# Editing an antibody Fv against an HPr family phosphocarrier protein

The target is an HPr family phosphocarrier protein from Paraburkholderia.

Target sequence: MVVMEGWVEVDRRWGRPGYEPTTVACIASGFVSEIVCFANGRFVNGKDAMSVMSLRVRPGTEVRIVATGPDEAAAVQAVCEVLGPQRAAADVYRQTC

Starting Fv, numbered sequentially along each chain: VH: QVQLQESGPGLVKPSETLSLTCTVSGFISINDRWHWVRQAPGKGLEWLGVISRRGRTNYNTPFTSRLTISVDTSKNQFSLKLSSVTAADTAVYYCARYGSRGDYHWGQGTLVTVSS VL: EIVLTQSPDFQSVTPKEKVTITCRASQSVYIDLHWYQQKPDQSPKLLIKHASILASGIPSRFSGSGSGTDFTLTINSLEAEDAATYYCQQDFNNQYTFGQGTKLEIK

Predicted starting complex, target first:
């Protein structure tokens, strides 16, 4: 079993349209891999918007993303880009969600 | 092929500051986590703290008032400063690296003795 | 705050036999549990990462299992070079602790 992981600080735009738990869950759900998000002492299914909301992240919170599956590298990158300062990549994901 | 090497004085006087540097070579990623761990003679391993490539730190609770970890990304180095040392701080000090593949790599360790 | 308790503290074992060492976490650490081997005057060497993944260059006689709170390191067909102290270590949620260690000797 291989584990792909990444770390991202939540961008200051968190809470605006397109920067919220539903965006994360939508993007994560596009991947075959299992995706787990860790913050504030909790870990949750990254494909479930209510679970992502329960992490109670704020701008500056460091989030760990772990993905396991055939597309794990792309999954980690996509979720990190949605949460973080990667504007161009986040805009693409919002258009498809 | 990742290598870590600790450097610094092996003898420190009580009440002074213990200062060590770790040089990391080989492949380094933005997701690296760099650690200091120590082991007192005959004792187990004790985690001291971690620093990210961007300088974000987290310290083991007993050390938060005495410990500073810093990083110099241009030299691929990170450092430890532990203030107000006593004989209880005598230990082998290790640096270690956690990469995005979930691997830990360790330095060889350096003994630091706190004595008058 | 997460305490790792290993069992046993010490074990003396005949070559070629199977060895099992356990690590219990005081609360769930997901799969963020790693195993190390440390020989005298050497740095720790990673054996198993993320509970069950064999680290690079480690012989296949080593294996790991578990998740959550209960983890096991297994050494099949013990060899003389496996005499060492073994540690579990967790890095769940940016917190880091080690078990107290298990010393393994060969008869």
């Amino acid at each position: 079993m291989v584990v792909m992981e990444g770390w991202v600080e939540v961008d200051r735009r968190w809470g605006r349209p397109g920067y919220e738990p539903t965006t994360v869950a939508c993007i994560a759900s596009g991947f075959v891999s299992e995706i787990v998000c860790f913050a504030n002492g909790r870990f949750v299914n990254g494909k479930d918007a209510m679970s992502v909301m329960s992490l109670r992240v704020r701008p500056g919170t460091e989030v760990r993303i772990v993905a396991t599956g055939p597309d794990e590298a792309a999954a980690v990158q996509a979720v990190c880009e949605v949460l973080g300062p990667q504007r161009a990549a986040a805009d693409v994901y919002r258009q498809t969600c | 092929q990742v290598q870590l090497q600790e450097s610094g004085p092996g003898l420190v006087k009580p009440s002074e500051t213990l200062s060590l540097t770790c040089t990391v070579s080989g492949f380094i990623s933005i997701n690296d986590r760099w650690h200091w761990v120590r082991q007192a003679p005959g004792k187990g391993l004790e985690w001291l703290g971690v620093i990210s490539r961007r300088g974000r730190t987290n310290y083991n609770t007993p050390f938060t008032s005495r410990l500073t970890i810093s990083v110099d990304t241009s030299k691929n180095q990170f450092s430890l400063k532990l203030s107000s040392v006593t004989a209880a701080d005598t230990a082998v000090y290790y640096c270690a690296r956690y990469g995005s593949r979930g691997d830990y790599h360790w330095g060889q360790g350096t003994l630091v003795t706190v004595s008058s | 705050e997460i305490v790792l308790t290993q069992s046993p503290d010490f074990q003396s074992v005949t070559p070629k036999e199977k060895v099992t060492i356990t690590c219990r976490a005081s609360q769930s650490v997901y799969i963020d549990l790693h195993w190390y081997q440390q020989k005298p005057d050497q740095s720790p060497k990673l054996l198993i990462k993320h509970a069950s993944i064999l680290a690079s260059g480690i012989p296949s006689r080593f294996s790991g299992s578990g998740s959550g709170t209960d983890f096991t390191l297994t050494i099949n067909s013990l060899e003389a070079e496996d005499a060492a102290t073994y540690y579990c270590q967790q890095d769940f949620n940016n917190q880091y602790t080690f078990g107290q260690g298990t010393k393994l000797e060969i008869k």

All structures and outcomes here come from a model's prediction of each variant's interface, not from measurement.

Trial 1. Light-chain Y30V shrinks a CDR-L1 tyrosine that lies against target strand residues V36, F38 and F43. The variant is predicted to bind worse than the starting design, which remains the incumbent. The model cannot place it reliably, but valine probably lacks the reach to cover this hydrophobic patch.

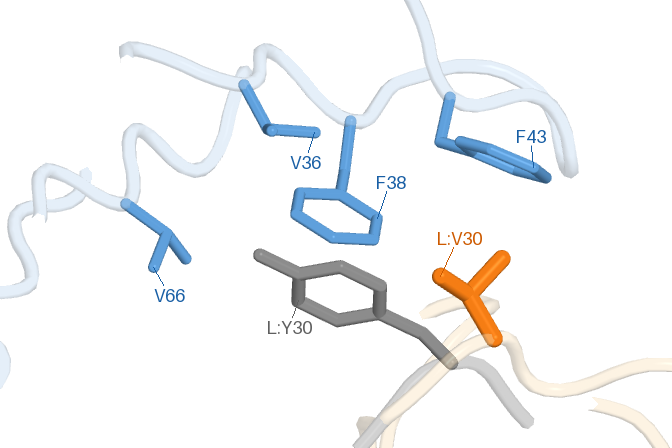
Light-chain Y30V, with the old side chain in gray, the new one in orange, and target V36, F38, F43 and V66 in blue. The close-ups each come from a single predicted structure, whose polar contacts are dashed; the text goes by what most predictions agree on, which may be fewer bonds.

Trial 2. Light-chain F92H exchanges a CDR-L3 ring resting on target F38 and F43 for a smaller, more polar one. The modelled interface improves, and the variant becomes the incumbent. Histidine keeps the same partners, while light-chain I53 gains contact with target V3. A subtle shift in the Fv's seating may be responsible, since the local contacts do not explain the gain.

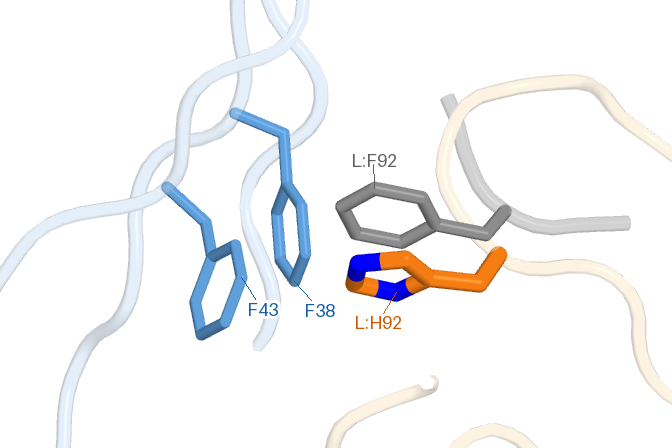
Light-chain F92H beside target F38 and F43.

Trial 3. Heavy-chain G102D adds an acidic side chain in CDR-H3, where glycine only grazes target E5. The calculation strongly disfavors it, and glycine stays. No dependable pose emerges, though a carboxylate here could crowd or repel the target glutamate, and the loop may need glycine's flexibility.

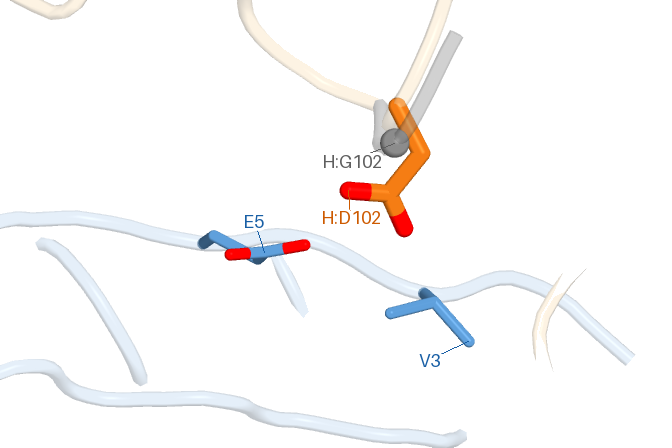
Heavy-chain G102D laid onto the incumbent's pose, near target V3 and E5.

Trial 4. Heavy-chain N31S shortens a CDR-H1 residue that hydrogen-bonds to the backbone of target W7. It comes out far behind the incumbent in the prediction and is dropped. Its contacts are uncertain. Serine can also form hydrogen bonds, but its hydroxyl may fall short of the backbone that the amide reaches.

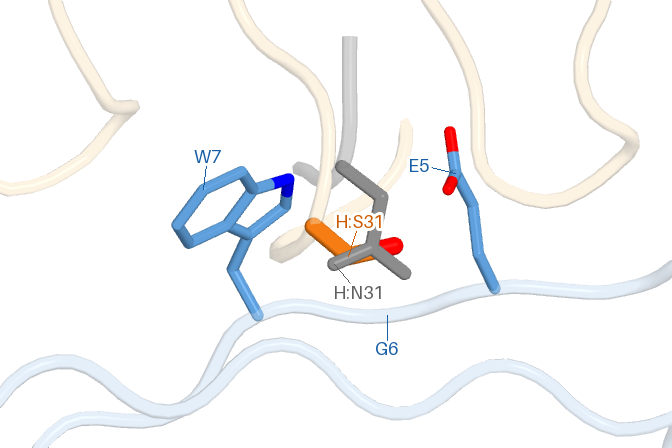
Heavy-chain N31S with target E5, G6 and W7.

Trial 5. Light-chain N93Y puts a large ring in CDR-L3, where asparagine sits against target loop residue G41 and hydrogen-bonds to its backbone. The modelled interface deteriorates sharply, so asparagine is retained. The variant has no convincing placement. Tyrosine probably cannot reproduce the amide's close approach to the backbone.

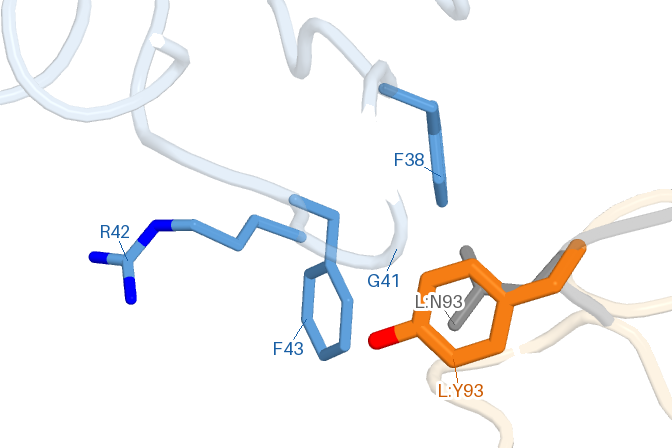
Light-chain N93Y with target F38, G41, R42 and F43.

Trial 6. Heavy-chain R33S replaces a CDR-H1 arginine that leans on target W7 and forms a salt bridge with target E62. The edit is predicted to destabilize the complex greatly and is set aside. The binding geometry is unresolved, but serine offers neither the length to cover the tryptophan nor the charge to pair with the glutamate.

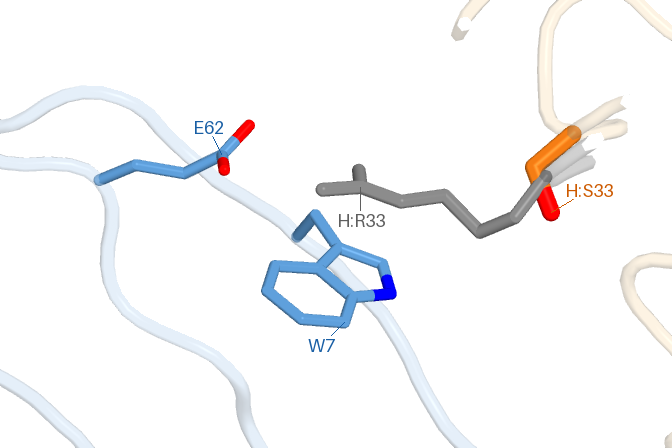
Heavy-chain R33S overlaid on the incumbent's pose, with target W7 and E62.

Trial 7. Light-chain Y30K puts a flexible, positive side chain in place of the ring covering target V36, F38 and F43. Predicted binding is much worse, and the incumbent stands. The model settles on no clear arrangement. Taken with valine, lysine suggests that neither hydrophobicity nor length alone replaces a broad aromatic face.

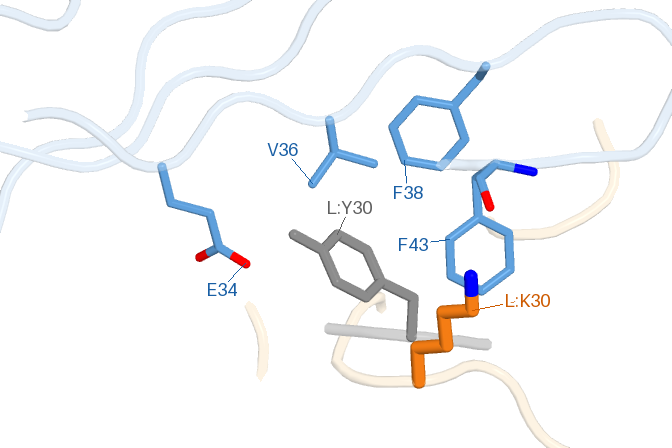
Light-chain Y30K superimposed on the incumbent's pose, with target E34, V36, F38 and F43.

Trial 8. Light-chain N93G removes the side chain that touches target G41 and bonds to its backbone. This variant is heavily disfavored by the calculation and is discarded. Its new contacts cannot be trusted. Because both glycine and tyrosine fall behind, loss of the amide's specific fit is a likelier shared cause than crowding.

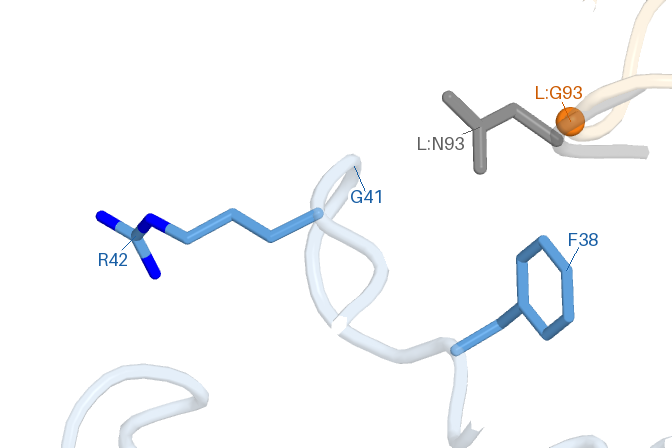
Light-chain N93G laid onto the incumbent's pose, near target F38, G41 and R42.

Trial 9. Heavy-chain R54S trims a CDR-H2 arginine that makes only glancing contact with target W7 and E9. The variant comes out behind in the prediction, leaving the incumbent unchanged. No reliable pose is available, and such light contact explains little. Arginine may help through longer-range attraction to target E9.

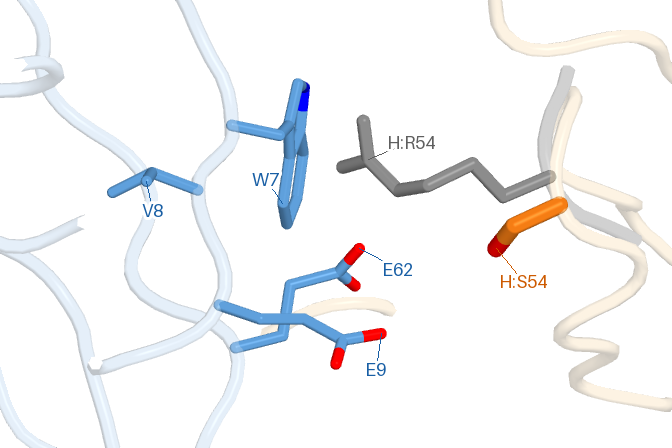
Heavy-chain R54S with target W7, V8, E9 and E62.

Trial 10. Heavy-chain S100P alters a CDR-H3 serine whose backbone and side chain each hydrogen-bond to the backbone of target E5. The calculation favors the edit, which joins light-chain F92H in the incumbent. Proline gives up the hydroxyl's bond, preserves the backbone pairing and adds contact with target M4. That nonpolar contact, perhaps helped by a stiffer loop, appears to outweigh the loss.

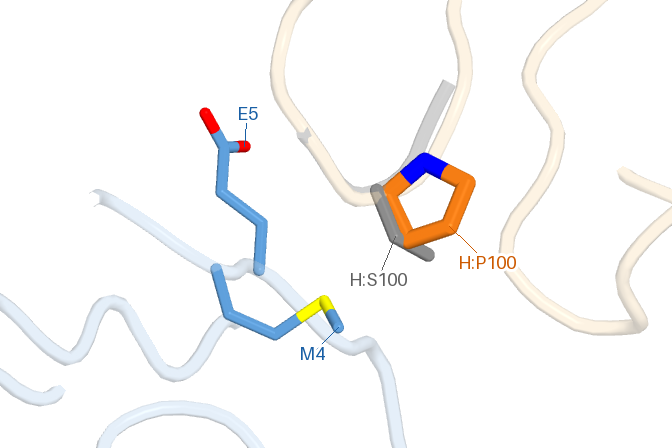
Heavy-chain S100P beside target M4 and E5.

Trial 11. Heavy-chain R54W introduces a bulky indole where arginine just brushes target W7 and E9. It is predicted to bind far worse than the incumbent and is not kept. The model leaves its placement in doubt. Like serine, tryptophan removes a positive charge near an acidic surface, and its rigid bulk may add a further penalty.

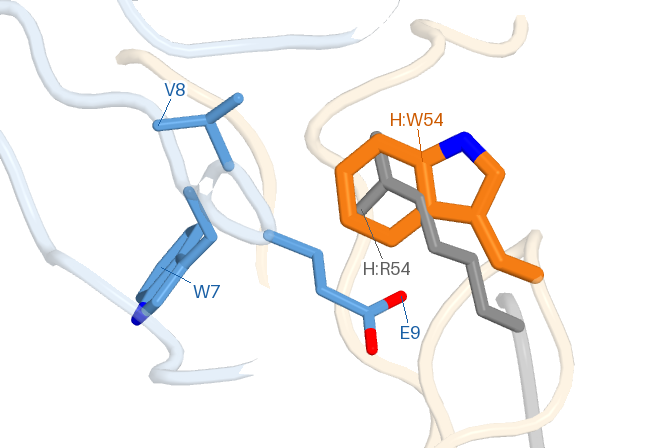
Heavy-chain R54W with target W7, V8 and E9.

Trial 12. Heavy-chain R33A leaves a methyl group in place of the arginine that contacts target W7 and pairs with target E62. The modelled interface deteriorates severely, and arginine stays. There is no trustworthy pose to inspect. Alanine and serine fare alike, which points to the missing arginine as the cause, whatever the polarity of its small replacement.

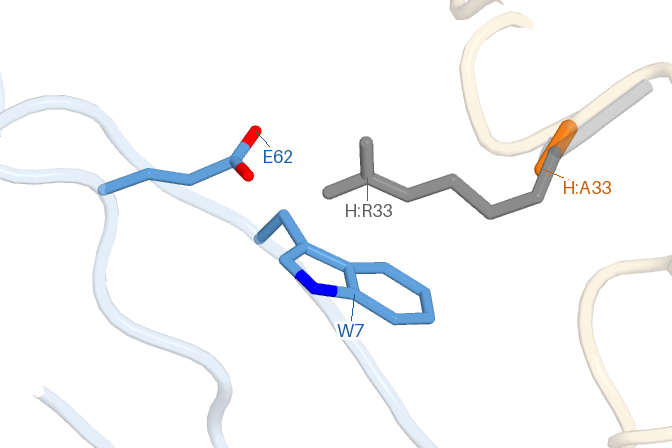
Heavy-chain R33A overlaid on the incumbent's pose, with target W7 and E62.

Trial 13. Heavy-chain R101F changes a CDR-H3 arginine that lies against target M4 and makes a salt bridge to target helix residue E72. The prediction puts it far behind, so the incumbent holds. Its contacts remain undetermined. Phenylalanine could in principle suit a methionine, but it has no charge to offer the glutamate.

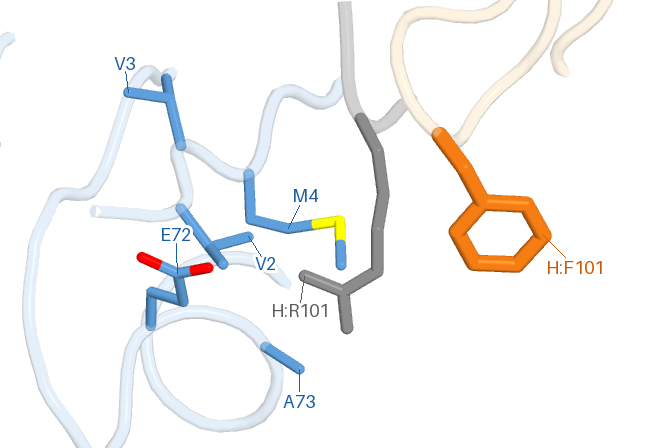
Heavy-chain R101F with target V2, V3, M4, E72 and A73.

Trial 14. Heavy-chain R101L substitutes an aliphatic side chain for the same arginine spanning target M4 and E72. It is predicted to destabilize the complex substantially and is left out. Again the Fv cannot be positioned with confidence. With both a ring and a branched chain disfavored, nonpolar contact seems unable to replace arginine's reach and salt bridge.

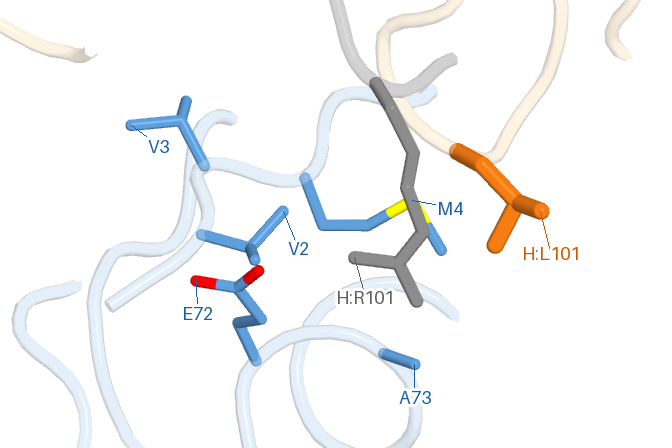
Heavy-chain R101L with target V2, V3, M4, E72 and A73.

Trial 15. Heavy-chain R56S shortens a CDR-H2 arginine that forms salt bridges with target E9 and E62, rests against the latter, and hydrogen-bonds to the backbone of target G60. The calculation disfavors this by a wide margin, and the incumbent is kept. Although the resulting pose is uncertain, a short, neutral serine is unlikely to sustain that network.

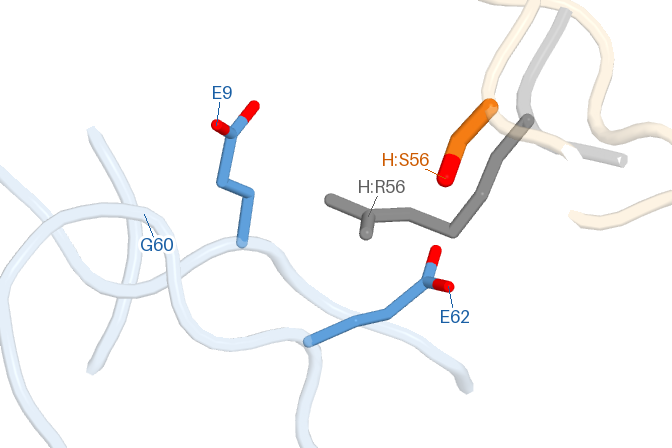
Heavy-chain R56S with target E9, G60 and E62.

Trial 16. Light-chain D32L swaps a CDR-L1 aspartate, salt-bridged to target R64, for a hydrophobic residue. The modelled interface improves greatly, making this variant the incumbent. Leucine nestles against target F38 and R64. Elsewhere, heavy-chain Y98 gains a hydrogen bond to target R64, light-chain Y30 gains one to target E34, and light-chain S28 meets target F43. Leucine probably extends the hydrophobic contact while the target arginine is satisfied by other partners, including a salt bridge with light-chain D91. A charge pair can thus be dispensable when neighbors meet the same need.

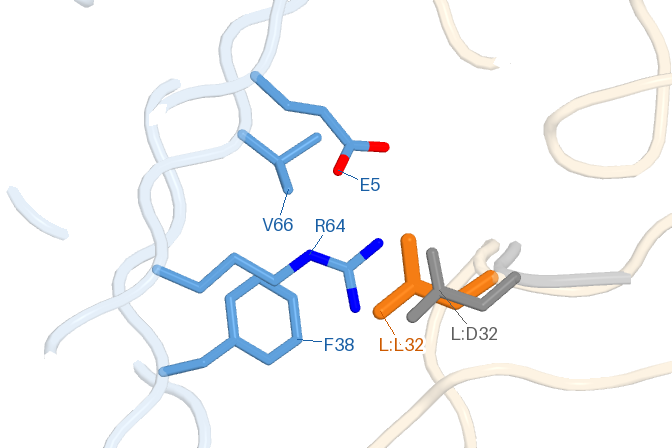
Light-chain D32L with target E5, F38, R64 and V66.

Trial 17. Light-chain L32V shortens the leucine touching target F38 and R64. Predicted binding is essentially unchanged, and the incumbent keeps leucine. Valine reaches the same target residues, suggesting that nonpolar character matters more here than exact shape.

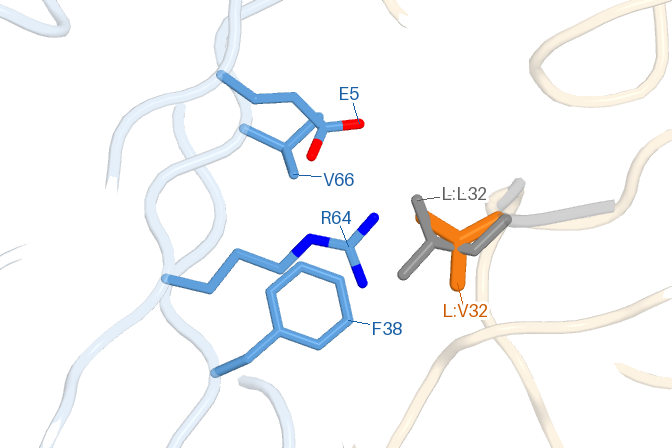
Light-chain L32V with target E5, F38, R64 and V66.

The best design overall comes from trial 16 and carries light-chain F92H, heavy-chain S100P and light-chain D32L. It is predicted to bind far better than the starting design, and its interface is modelled with confidence.

Final Fv: VH: QVQLQESGPGLVKPSETLSLTCTVSGFISINDRWHWVRQAPGKGLEWLGVISRRGRTNYNTPFTSRLTISVDTSKNQFSLKLSSVTAADTAVYYCARYGPRGDYHWGQGTLVTVSS VL: EIVLTQSPDFQSVTPKEKVTITCRASQSVYILLHWYQQKPDQSPKLLIKHASILASGIPSRFSGSGSGTDFTLTINSLEAEDAATYYCQQDHNNQYTFGQGTKLEIK

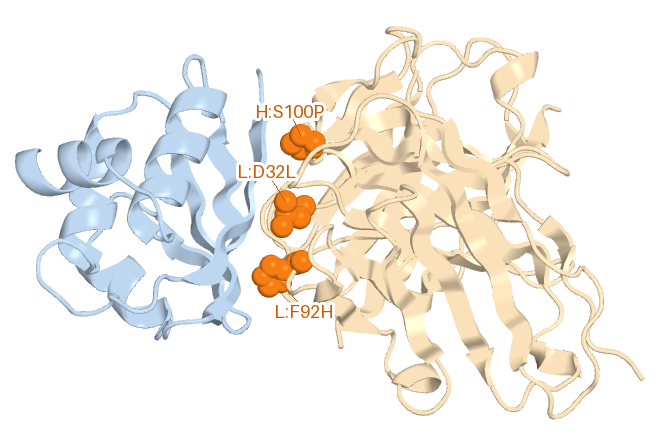
The final complex, with the target in pale blue, the binder in pale orange, and side chains that differ from the start as orange spheres.

Against this target, the predictions favor long, positive side chains facing its glutamates: heavy-chain R33 at target W7 and E62, heavy-chain R56 at target E9 and E62, and heavy-chain R101 at target M4 and E72. Even the lightly engaged heavy-chain R54 is preferred over the neutral replacements tried.

Over target V36, F38 and F43, the calculation favors rings and nonpolar surface: tyrosine at light-chain 30, histidine over phenylalanine at light-chain 92, and leucine or valine at light-chain 32. Heavy-chain Y98 and light-chain D91 supply polar partners for nearby target R64, and light-chain H50 and I53 cover target V3, though no edit tests these positions.

Along the target's exposed backbone, the predictions favor asparagines at heavy-chain 31 and light-chain 93, bonding to target W7 and G41 respectively, and proline at heavy-chain 100 beside target M4 and E5. They argue against resizing those asparagines, neutralizing the interface arginines, removing the ring at light-chain 30, or placing aspartate at heavy-chain 102 next to target E5.